Side-chain replacements in a minibinder against S-adenosylmethionine decarboxylase

The target is a bacterial S-adenosylmethionine decarboxylase proenzyme.

Target sequence: MSHNALFRSGKGLGTPGTTREKEKTNAASLEARDDHFVVKNGVRCAGAHLIVDLYQAERLDDIAHIEETLRACVDAAGATLLHIHLHHFEPNGGVSGVAVLAESHISIHSWPEHGYAALDIFMCGDAVPDACVPVLRAAFAPKNIAVSELLRGQGAT

Starting sequence of the 71-residue binder: MIDIEIRIPSSGELLWYSAVSSIARKNYEELKNKKVRFRIIFDDDDDDDDDETIEVYLFLNDNGSYKMIIQ

Folding the sequences together gives this model.
Amino acid sequence: MSHNALFRSGKGLGTPGTTREKEKTNAASLEARDDHFVVKNGVRCAGAHLIVDLYQAERLDDIAHIEETLRACVDAAGATLLHIHLHHFEPNGGVSGVAVLAESHISIHSWPEHGYAALDIFMCGDAVPDACVPVLRAAFAPKNIAVSELLRGQGAT
Amino acid sequence: MIDIEIRIPSSGELLWYSAVSSIARKNYEELKNKKVRFRIIFDDDDDDDDDETIEVYLFLNDNGSYKMIIQ
């Protein structure tokens, strides 16, 4: 039975790391030009951008399944789908596509012949792009997933 | 490396990522710039031999971003 991974005594459990900043008390007094930037992990940014790599994944040539999965990702993240377009390069080949969201986008490009898919998930506002990762894992059964989060727009304001 | 274990009932199978994210956010100052390994165990009953696991290797950067490998 593994005991050392439960939690180390005294390691920062139970304390909120960051919250969405609410210091603005009178939005009207700060000019009507709200930049819609958020604070995430203590960093003011336009939004979170997840770069997602799926390795040894399945069903990457199934365009209907990919569309269904992207729609499920949008729902899981609490985002709003505006338009989705997927291009199937050949009947058993890769798919390239984008879901355009009110909150930005999800894009995918798959290489079924290598069991690899490249996605990027950019979302601003209150959407939660992290919720997409379990959906993608369940849908494509990859043996490995790499995720890199980039906080976009730092320093823009 | 910091090792963290999370046990999740099978009914919460899709919540493992948010559990990792929540712990990382709440403990950002302690965990940043360190290699962290989460081991997620999906525990449907008392029999430990059948437990499905996910291993997540996380690195939280100073700028609030992260890199993660899920196996």

Every structure and every effect on binding described here comes from computation, not from experiment.

The first trial changes binder Lys26 to Gln and Glu52 to Asp, and the variant is predicted to bind about as well as the template, meaning the best design so far. Lys26, in the binder's first helix, only grazes target Thr15 and Pro16, while Glu52, in a loop, grazes target Arg137. Neither new residue keeps a steady contact, and such marginal encounters appear cheap to lose. The starting design remains the template.

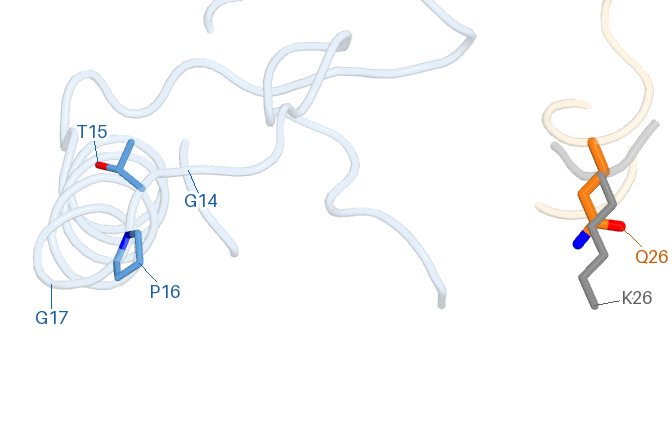
Binder Lys26 to Gln near target Thr15 and Pro16, with the old side chain gray, the new one orange and target residues blue. Each close-up shows one of several predicted models, with close polar atoms joined by dashes; the text goes by what most predictions agree on, which may be fewer bonds.

Predicted binding after Asp48 to Ser is on par with that of the template. This binder loop position makes no lasting contact with the target as either residue. The pose shifts, but removing a negative charge here seems to matter little, and the replacement is not kept.

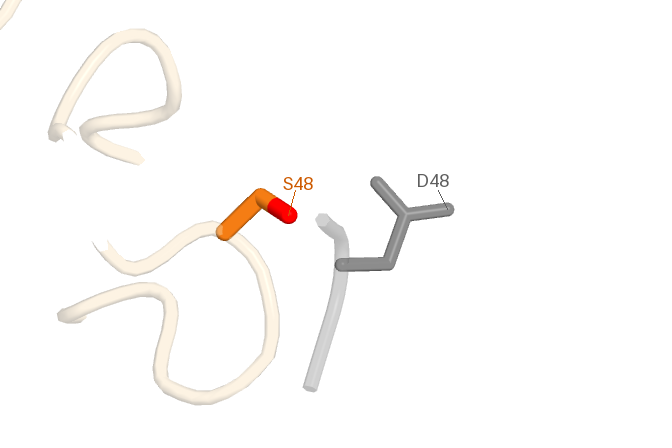
Asp48 to Ser, with the old binder laid onto the new pose and no target residue close enough to draw.

Together, Leu14 to Phe, Ile23 to Val, Lys26 to Glu and Met68 to Val likely leave complex formation about as favorable as before. In the binder's first helix, Phe14 rests against target Pro134 and Ala138, which leucine only brushed, while Val23 and Glu26 have no steady partner. In its fourth strand, Val68 preserves the main-chain hydrogen bond to target Val147. The pose moves and binder Tyr66 loses its packing on Val147, so gain and loss may cancel. The template stands.

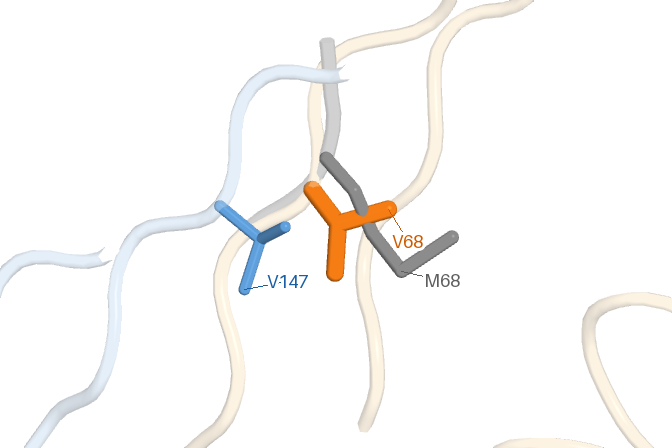
Met68 to Val beside target Val147.

With Leu14 to Met and Tyr17 to Phe, the modelled interface becomes much stronger. Met14 settles on target Pro134 and Val135, where leucine had only a glancing hold on the target helix. Phe17 keeps the tyrosine's contacts with target Asp130, Val133 and Pro134 and also reaches Val147. In the adjusted pose, binder Trp16 gains target Val133, and binder Arg25 forms a salt bridge with target Glu149. A flexible methionine and a ring without a hydroxyl plausibly suit this largely nonpolar surface, though their shares cannot be separated. Both replacements enter the template.

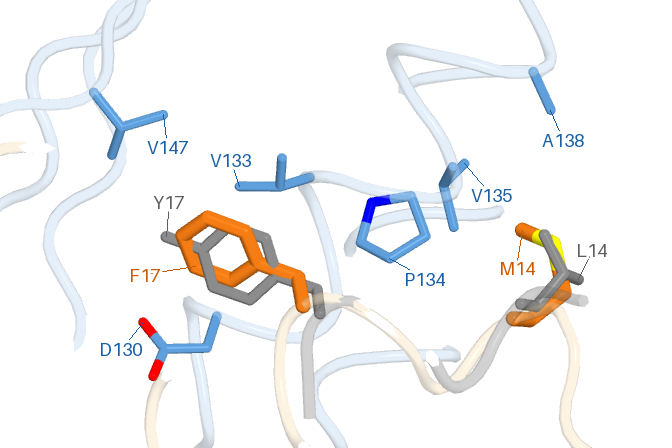
Tyr17 to Phe and Leu14 to Met against target Asp130, Val133, Pro134, Val135, Ala138 and Val147.

The binder carrying Ile70 to Trp is predicted to fall far short of the template. Ile70, near the end of the fourth strand, both pairs its backbone with target Ile145 and packs against that residue. With tryptophan, no reliable bound arrangement emerges. The indole is probably too bulky for a site that fits isoleucine, and the replacement is dropped.

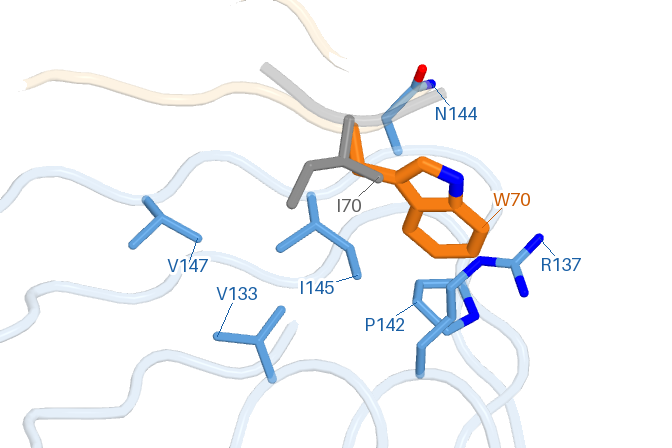
Ile70 to Trp, laid onto the earlier design's pose, near target Val133, Arg137, Ile145 and Val147.

Computed binding after Trp16 to Phe is worse than that of the template. From the binder's first helix, tryptophan spans target Val133, Pro134 and Arg137. The smaller ring retains Pro134 and Arg137 but no longer reaches Val133, which may account for the decline in this setting. The template keeps Trp16.

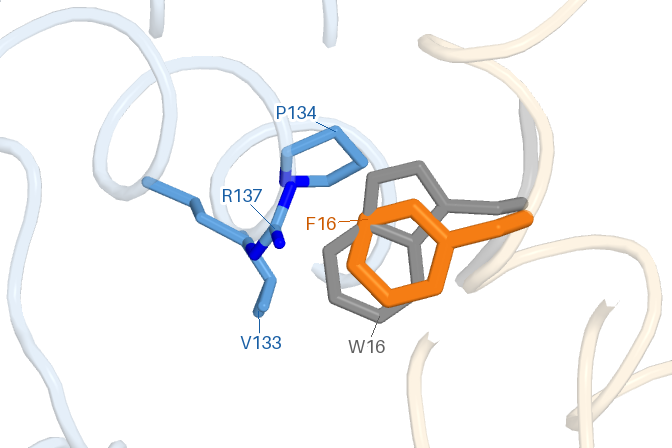
Trp16 to Phe beside target Val133, Pro134 and Arg137.

The combination of Phe17 to Asn, Tyr28 to His, Tyr66 to Trp and Met68 to Phe likely disfavors complex formation severely. No dependable pose is found, so only the old contacts can be read. Binder Tyr28 has no steady partner and Met68 bonds through its backbone, but Phe17 covers the nonpolar patch around target Val133. Tyr66 packs against target Leu50, Val147 and Glu149, hydrogen bonds to Asp130 and pairs its main chain with Glu149. Making position 17 small and polar, or losing the hydroxyl at 66, could each be costly. None of these replacements is kept.

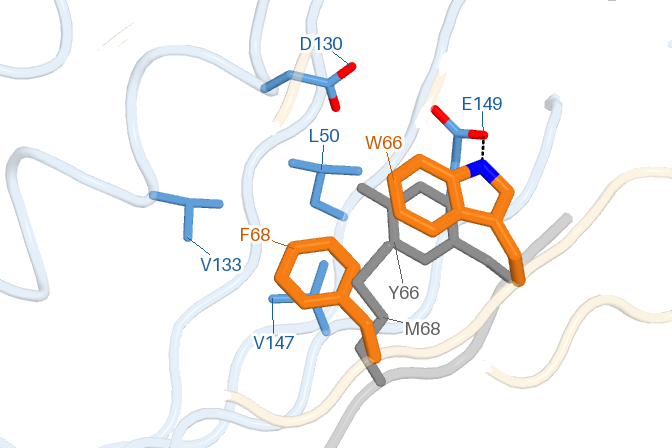
Tyr66 to Trp and Met68 to Phe near target Leu50, Asp130, Val133, Val147 and Glu149.

Under Ile70 to Glu, the interface is expected to become much weaker. The binder again lacks a credible pose, so the pairing and packing with target Ile145 cannot be confirmed. Although target Arg137 and Lys143 are nearby, a carboxylate seems a poor substitute for a branched hydrocarbon against Ile145. Isoleucine stays.

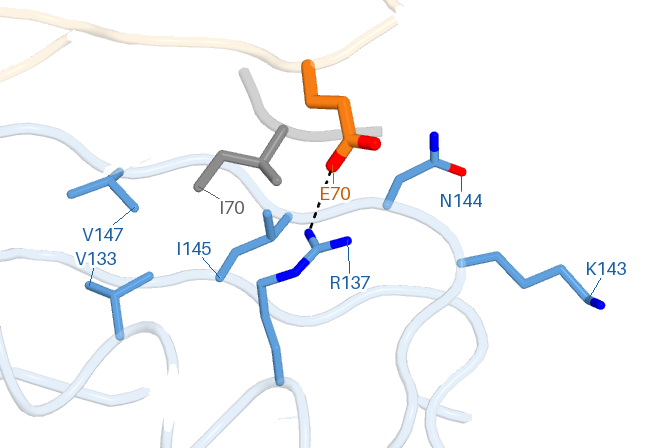
Ile70 to Glu near target Val133, Arg137, Lys143, Ile145 and Val147.

A variant with Met14 to Val, Phe17 to Leu, Tyr66 to Ile and Lys67 to Arg is predicted to underperform the template by a wide margin. Val14 merely skims target Ala131, and Leu17 loses target Pro134 and Val147. Ile66 preserves the backbone pairing with target Glu149 but gives up the tyrosine's packing and its hydrogen bond to Asp130. Arg67 gains a hydrogen bond to target Ser148, yet in the shifted pose binder Trp16, Arg25 and Gly64 all lose contacts. Backbone pairing apparently cannot make up for so much lost side-chain coverage, and the set is discarded.

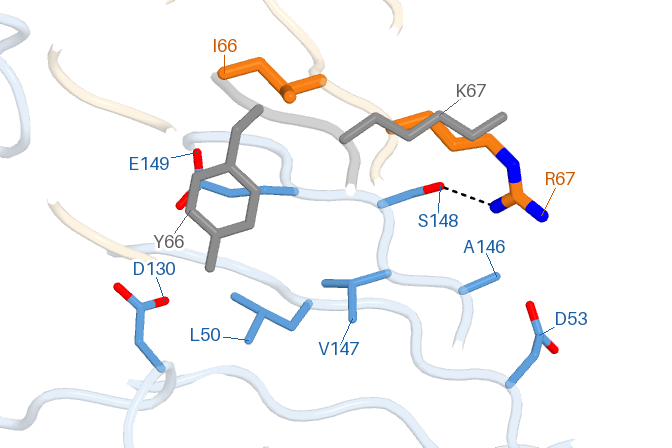
Tyr66 to Ile and Lys67 to Arg near target Leu50, Asp130, Val147, Ser148 and Glu149.

After Tyr28 to Ile, Ile54 to Leu, Ile70 to Arg and Gln71 to His, predicted binding is far worse than that of the template. No trustworthy pose remains. In the template, Ile54 in the third strand leans on target Arg137, Gln71 lies lightly against target Lys143 and Asn144, and Tyr28 has no regular partner. Arg70 is the natural suspect, since it brings a long, charged chain to a position already sensitive to replacement, but this trial does not isolate it. The template is unchanged.

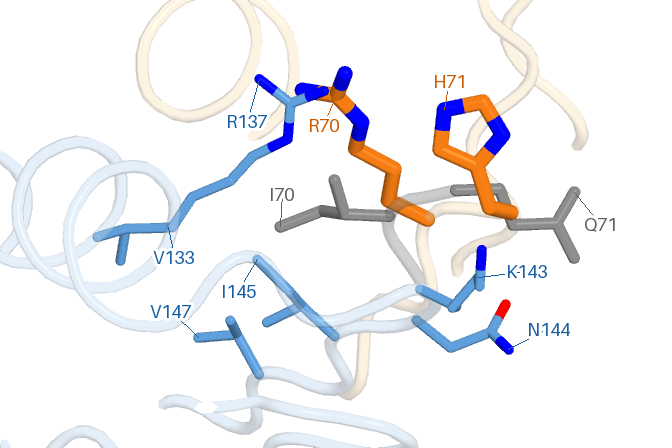
Ile70 to Arg and Gln71 to His near target Arg137, Lys143, Asn144 and Ile145.

Ser21 to Tyr with Ile54 to Met likely has little net effect on complex formation. In the first helix, Ser21 hydrogen bonds to target Asp130, whereas the longer tyrosine bonds to target Asn41. Met54 lies on target Arg137 as isoleucine did. As the pose shifts, binder Tyr66 gains packing on Asp130, while Phe17 leaves target Val147 and Arg25 loses its salt bridges to target Asp130 and Glu149. The exchange seems roughly even, and neither replacement is adopted.

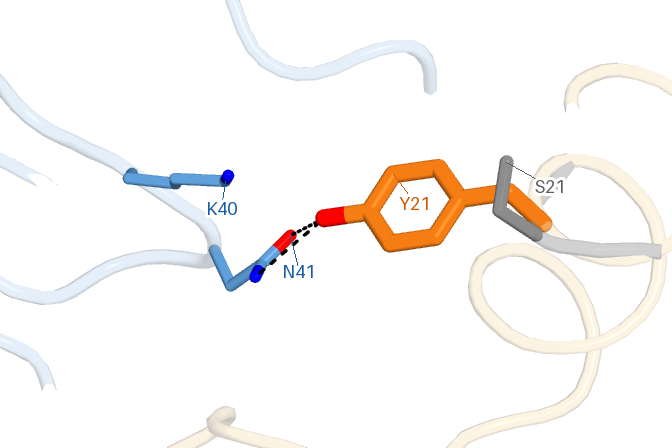
Ser21 to Tyr near target Lys40 and Asn41, with the old binder laid onto the new pose.

With Asn63 to Asp, the computed interface becomes stronger. In the loop before the binder's fourth strand, asparagine sits loosely beside target Val43, Leu151 and Gln154. Aspartate forms a hydrogen bond with Gln154, and the pose adjusts so that binder Tyr66 also packs on target Asp130. A carboxylate is a good hydrogen-bond acceptor and may secure this end of the strand. Asp63 joins the template.

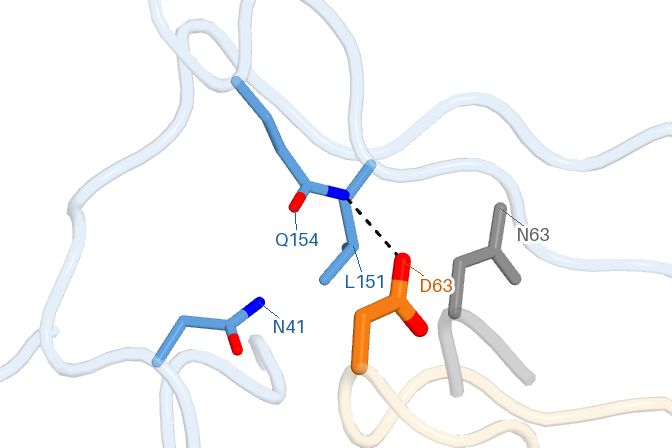
Asn63 to Asp near target Asn41, Leu151 and Gln154.

The binder bearing Ser22 to Ala, Ile23 to Val, Lys67 to Arg and Ile70 to Leu is predicted to bind far less well than the template. Helix positions 22 and 23 stay clear of the target, Arg67 hydrogen bonds to target Ser148, and Leu70 keeps both pairing and packing with target Ile145. The pose moves, costing binder Phe17 its contact with target Val147 and binder Ser65 its contact with target Leu151, while other packing is gained. These contacts hardly explain so large a drop. Leucine's lower preference for strands may contribute, but it is not tested alone. The set is not kept.

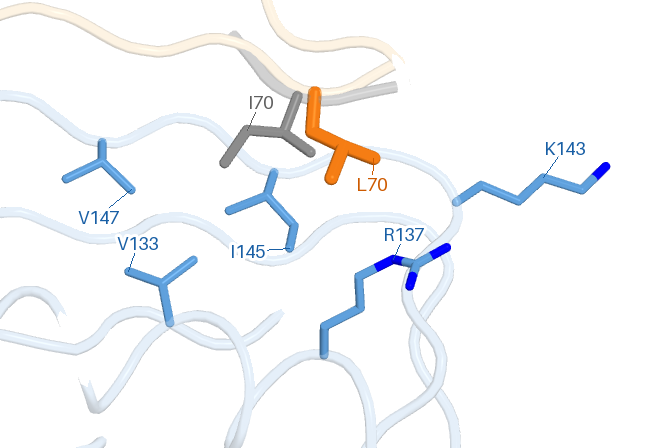
Ile70 to Leu near target Val133, Arg137, Ile145 and Val147.

Modelled binding after Lys67 to Asn is worse than that of the template. The lysine, in the fourth strand, only brushes target Val147 and Ser148. Asparagine hydrogen bonds to Ser148, and binder Gln71 gains a bond to target Asn144, but the pose shifts and binder Phe17 slips off Val147. As with Arg67, a bond to Ser148 accompanies a poorer prediction, so it apparently offers little in itself. Lys67 is retained.

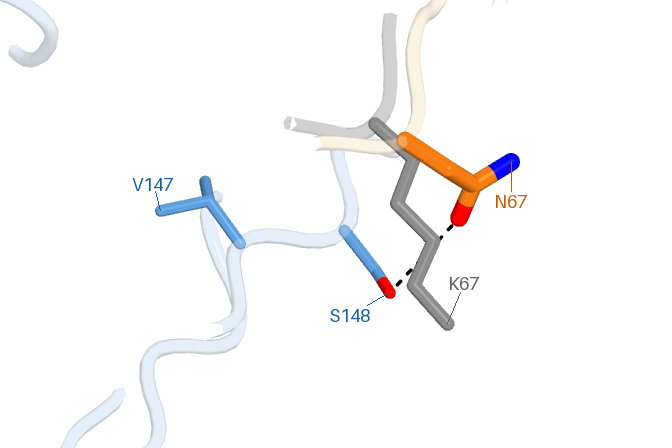
Lys67 to Asn beside target Val147 and Ser148, with the old binder laid onto the new pose.

Val36 to Thr likely disfavors complex formation strongly. Neither residue, in the binder's second strand, has steady contact with the target. Nevertheless the pose changes, binder Asp63 loses its bond to target Gln154, and binder Ser65 comes away from target Glu149 and Leu151. The effect is presumably indirect, perhaps because a hydroxyl in place of a methyl disturbs the binder's own packing. Valine stays.

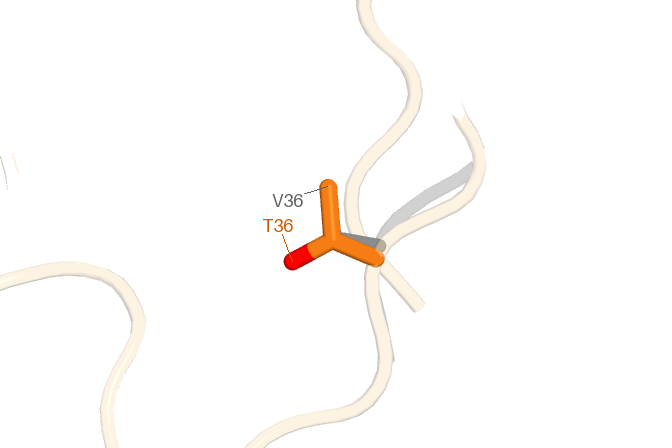
Val36 to Thr, with no target residue close enough to draw.

Under Ile8 to Met, Phe17 to Val, Glu52 to Gln and Gln71 to Val, the predicted interface becomes weaker. Position 8, in the first strand, stays off the target, and position 71 still touches it only lightly. Val17 holds target Asp130, Val133 and Pro134 but falls short of Val147, and binder Trp16 loses Val133. Neutral Gln52 gives up the salt bridge that glutamate makes with target Arg137 in this template. Thinner packing and the lost charge pair could both contribute, and the template stands.

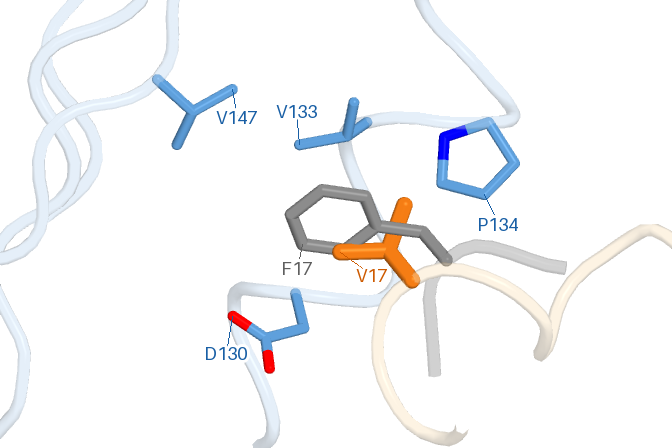
Phe17 to Val against target Asp130, Val133, Pro134 and Val147.

The binder with Gly12 to Arg, Met14 to Thr, Phe17 to Tyr and Met68 to Gln is expected to underperform the template. Arg12, in a loop, finds no partner. Thr14 abandons target Pro134 and Val135, and Tyr17 loses target Val147, although Gln68 now packs there. The shifted pose also breaks the hydrogen bonds from binder Ser21 to target Asp130 and from binder Asp63 to target Gln154. The result is consistent with a preference for nonpolar side chains at 14 and 17, and nothing is carried forward.

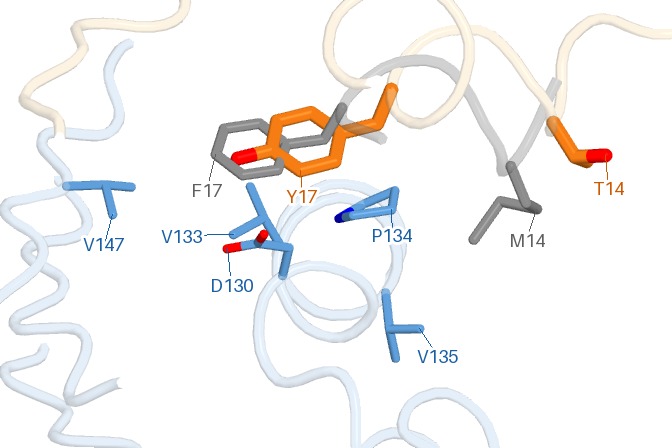
Phe17 to Tyr and Met14 to Thr near target Asp130, Val133, Pro134, Val135 and Val147.

Following Trp16 to Phe, Ser21 to Leu, Glu55 to Asn and Met68 to Ala, predicted binding is better than that of the template. Phe16 again gives up target Val133, and Leu21 trades a hydrogen bond to target Asp130 for packing against it. Asn55, in the third strand, stays off the target, while Ala68 keeps the backbone bond to target Val147. Binder Met14 gains target Ala138 and binder Lys67 settles on target Ser148, though Phe17 leaves Val147. Because Phe16 alone was unfavorable in an earlier template, its surroundings seem to matter: the other replacements may outweigh its cost or let it fit differently. All four enter the template.

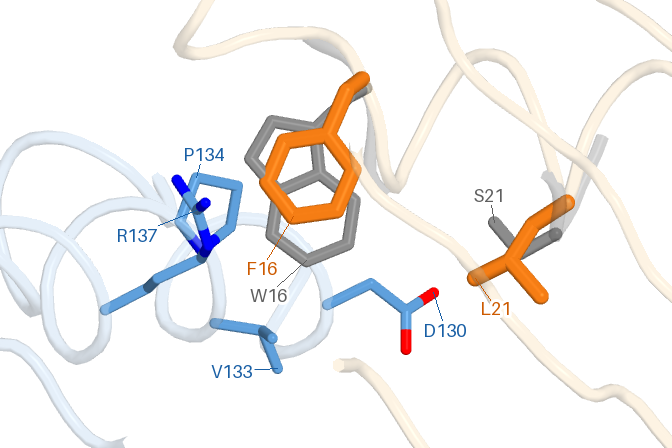
Trp16 to Phe and Ser21 to Leu beside target Asp130, Val133, Pro134 and Arg137.

Ser18 to Leu with Asp51 to Asn likely leaves complex formation essentially unaffected. Leu18, in the first helix, reaches target Asp130 and Ala131, where serine had no steady contact, and loop position 51 stays away from the target. The added packing brings no evident benefit, perhaps because it lies at the rim of the site. Neither replacement is kept.

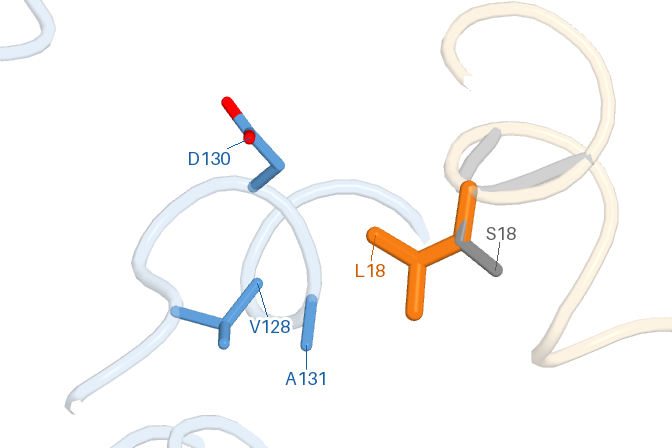
Ser18 to Leu near target Val128, Asp130 and Ala131.

The best design overall carries Leu14 to Met, Trp16 to Phe, Tyr17 to Phe, Ser21 to Leu, Glu55 to Asn, Asn63 to Asp and Met68 to Ala. It is predicted to bind far better than the starting design, with a confidently modelled interface.

Final binder sequence: MIDIEIRIPSSGEMLFFSAVLSIARKNYEELKNKKVRFRIIFDDDDDDDDDETINVYLFLNDDGSYKAIIQ

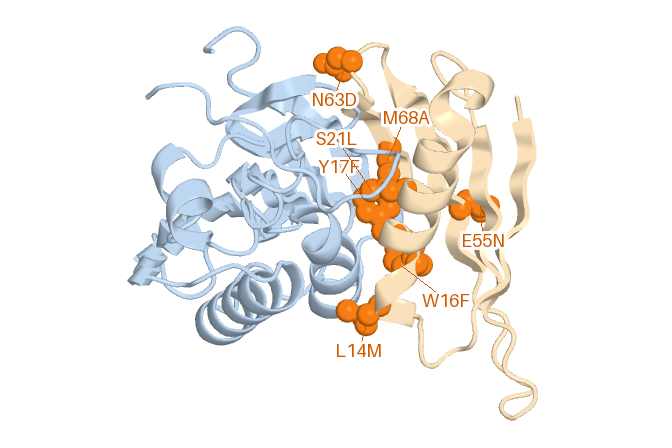
The whole final complex, with the target pale blue, the binder pale orange and the side chains that differ from the start as orange spheres.

Against this target, the predictions favor a binder that pairs a strand with target Ile145 to Glu149 and lays a helix across target Asp130 to Ala138. On the binder's strand, they favor isoleucine at 70 against target Ile145, and tyrosine at 66, which both packs and hydrogen bonds to target Asp130. Position 68 works mainly through its backbone and can be as small as alanine, while lysine is preferred at 67. In the preceding loop, aspartate at 63 suits target Gln154.

On the binder's helix, the predictions favor methionine at 14 and phenylalanine at 17 over the nonpolar patch around target Pro134. Position 16 is aromatic throughout, with tryptophan preferred when changed alone and phenylalanine acceptable in the set that includes Leu21 and Ala68. Around this core, binder Glu13 and Ile54 meet target Arg137, and binder Arg25 pairs with target Asp130 and Glu149.

The predictions argue against bulky or charged residues at 70, and give reason for caution even with leucine there. They also disfavor combinations that put small or polar residues at 14 and 17 or remove Tyr66, as well as threonine at 36, despite its lack of target contact. An extra hydrogen bond or packing contact at the margin does not by itself predict stronger binding.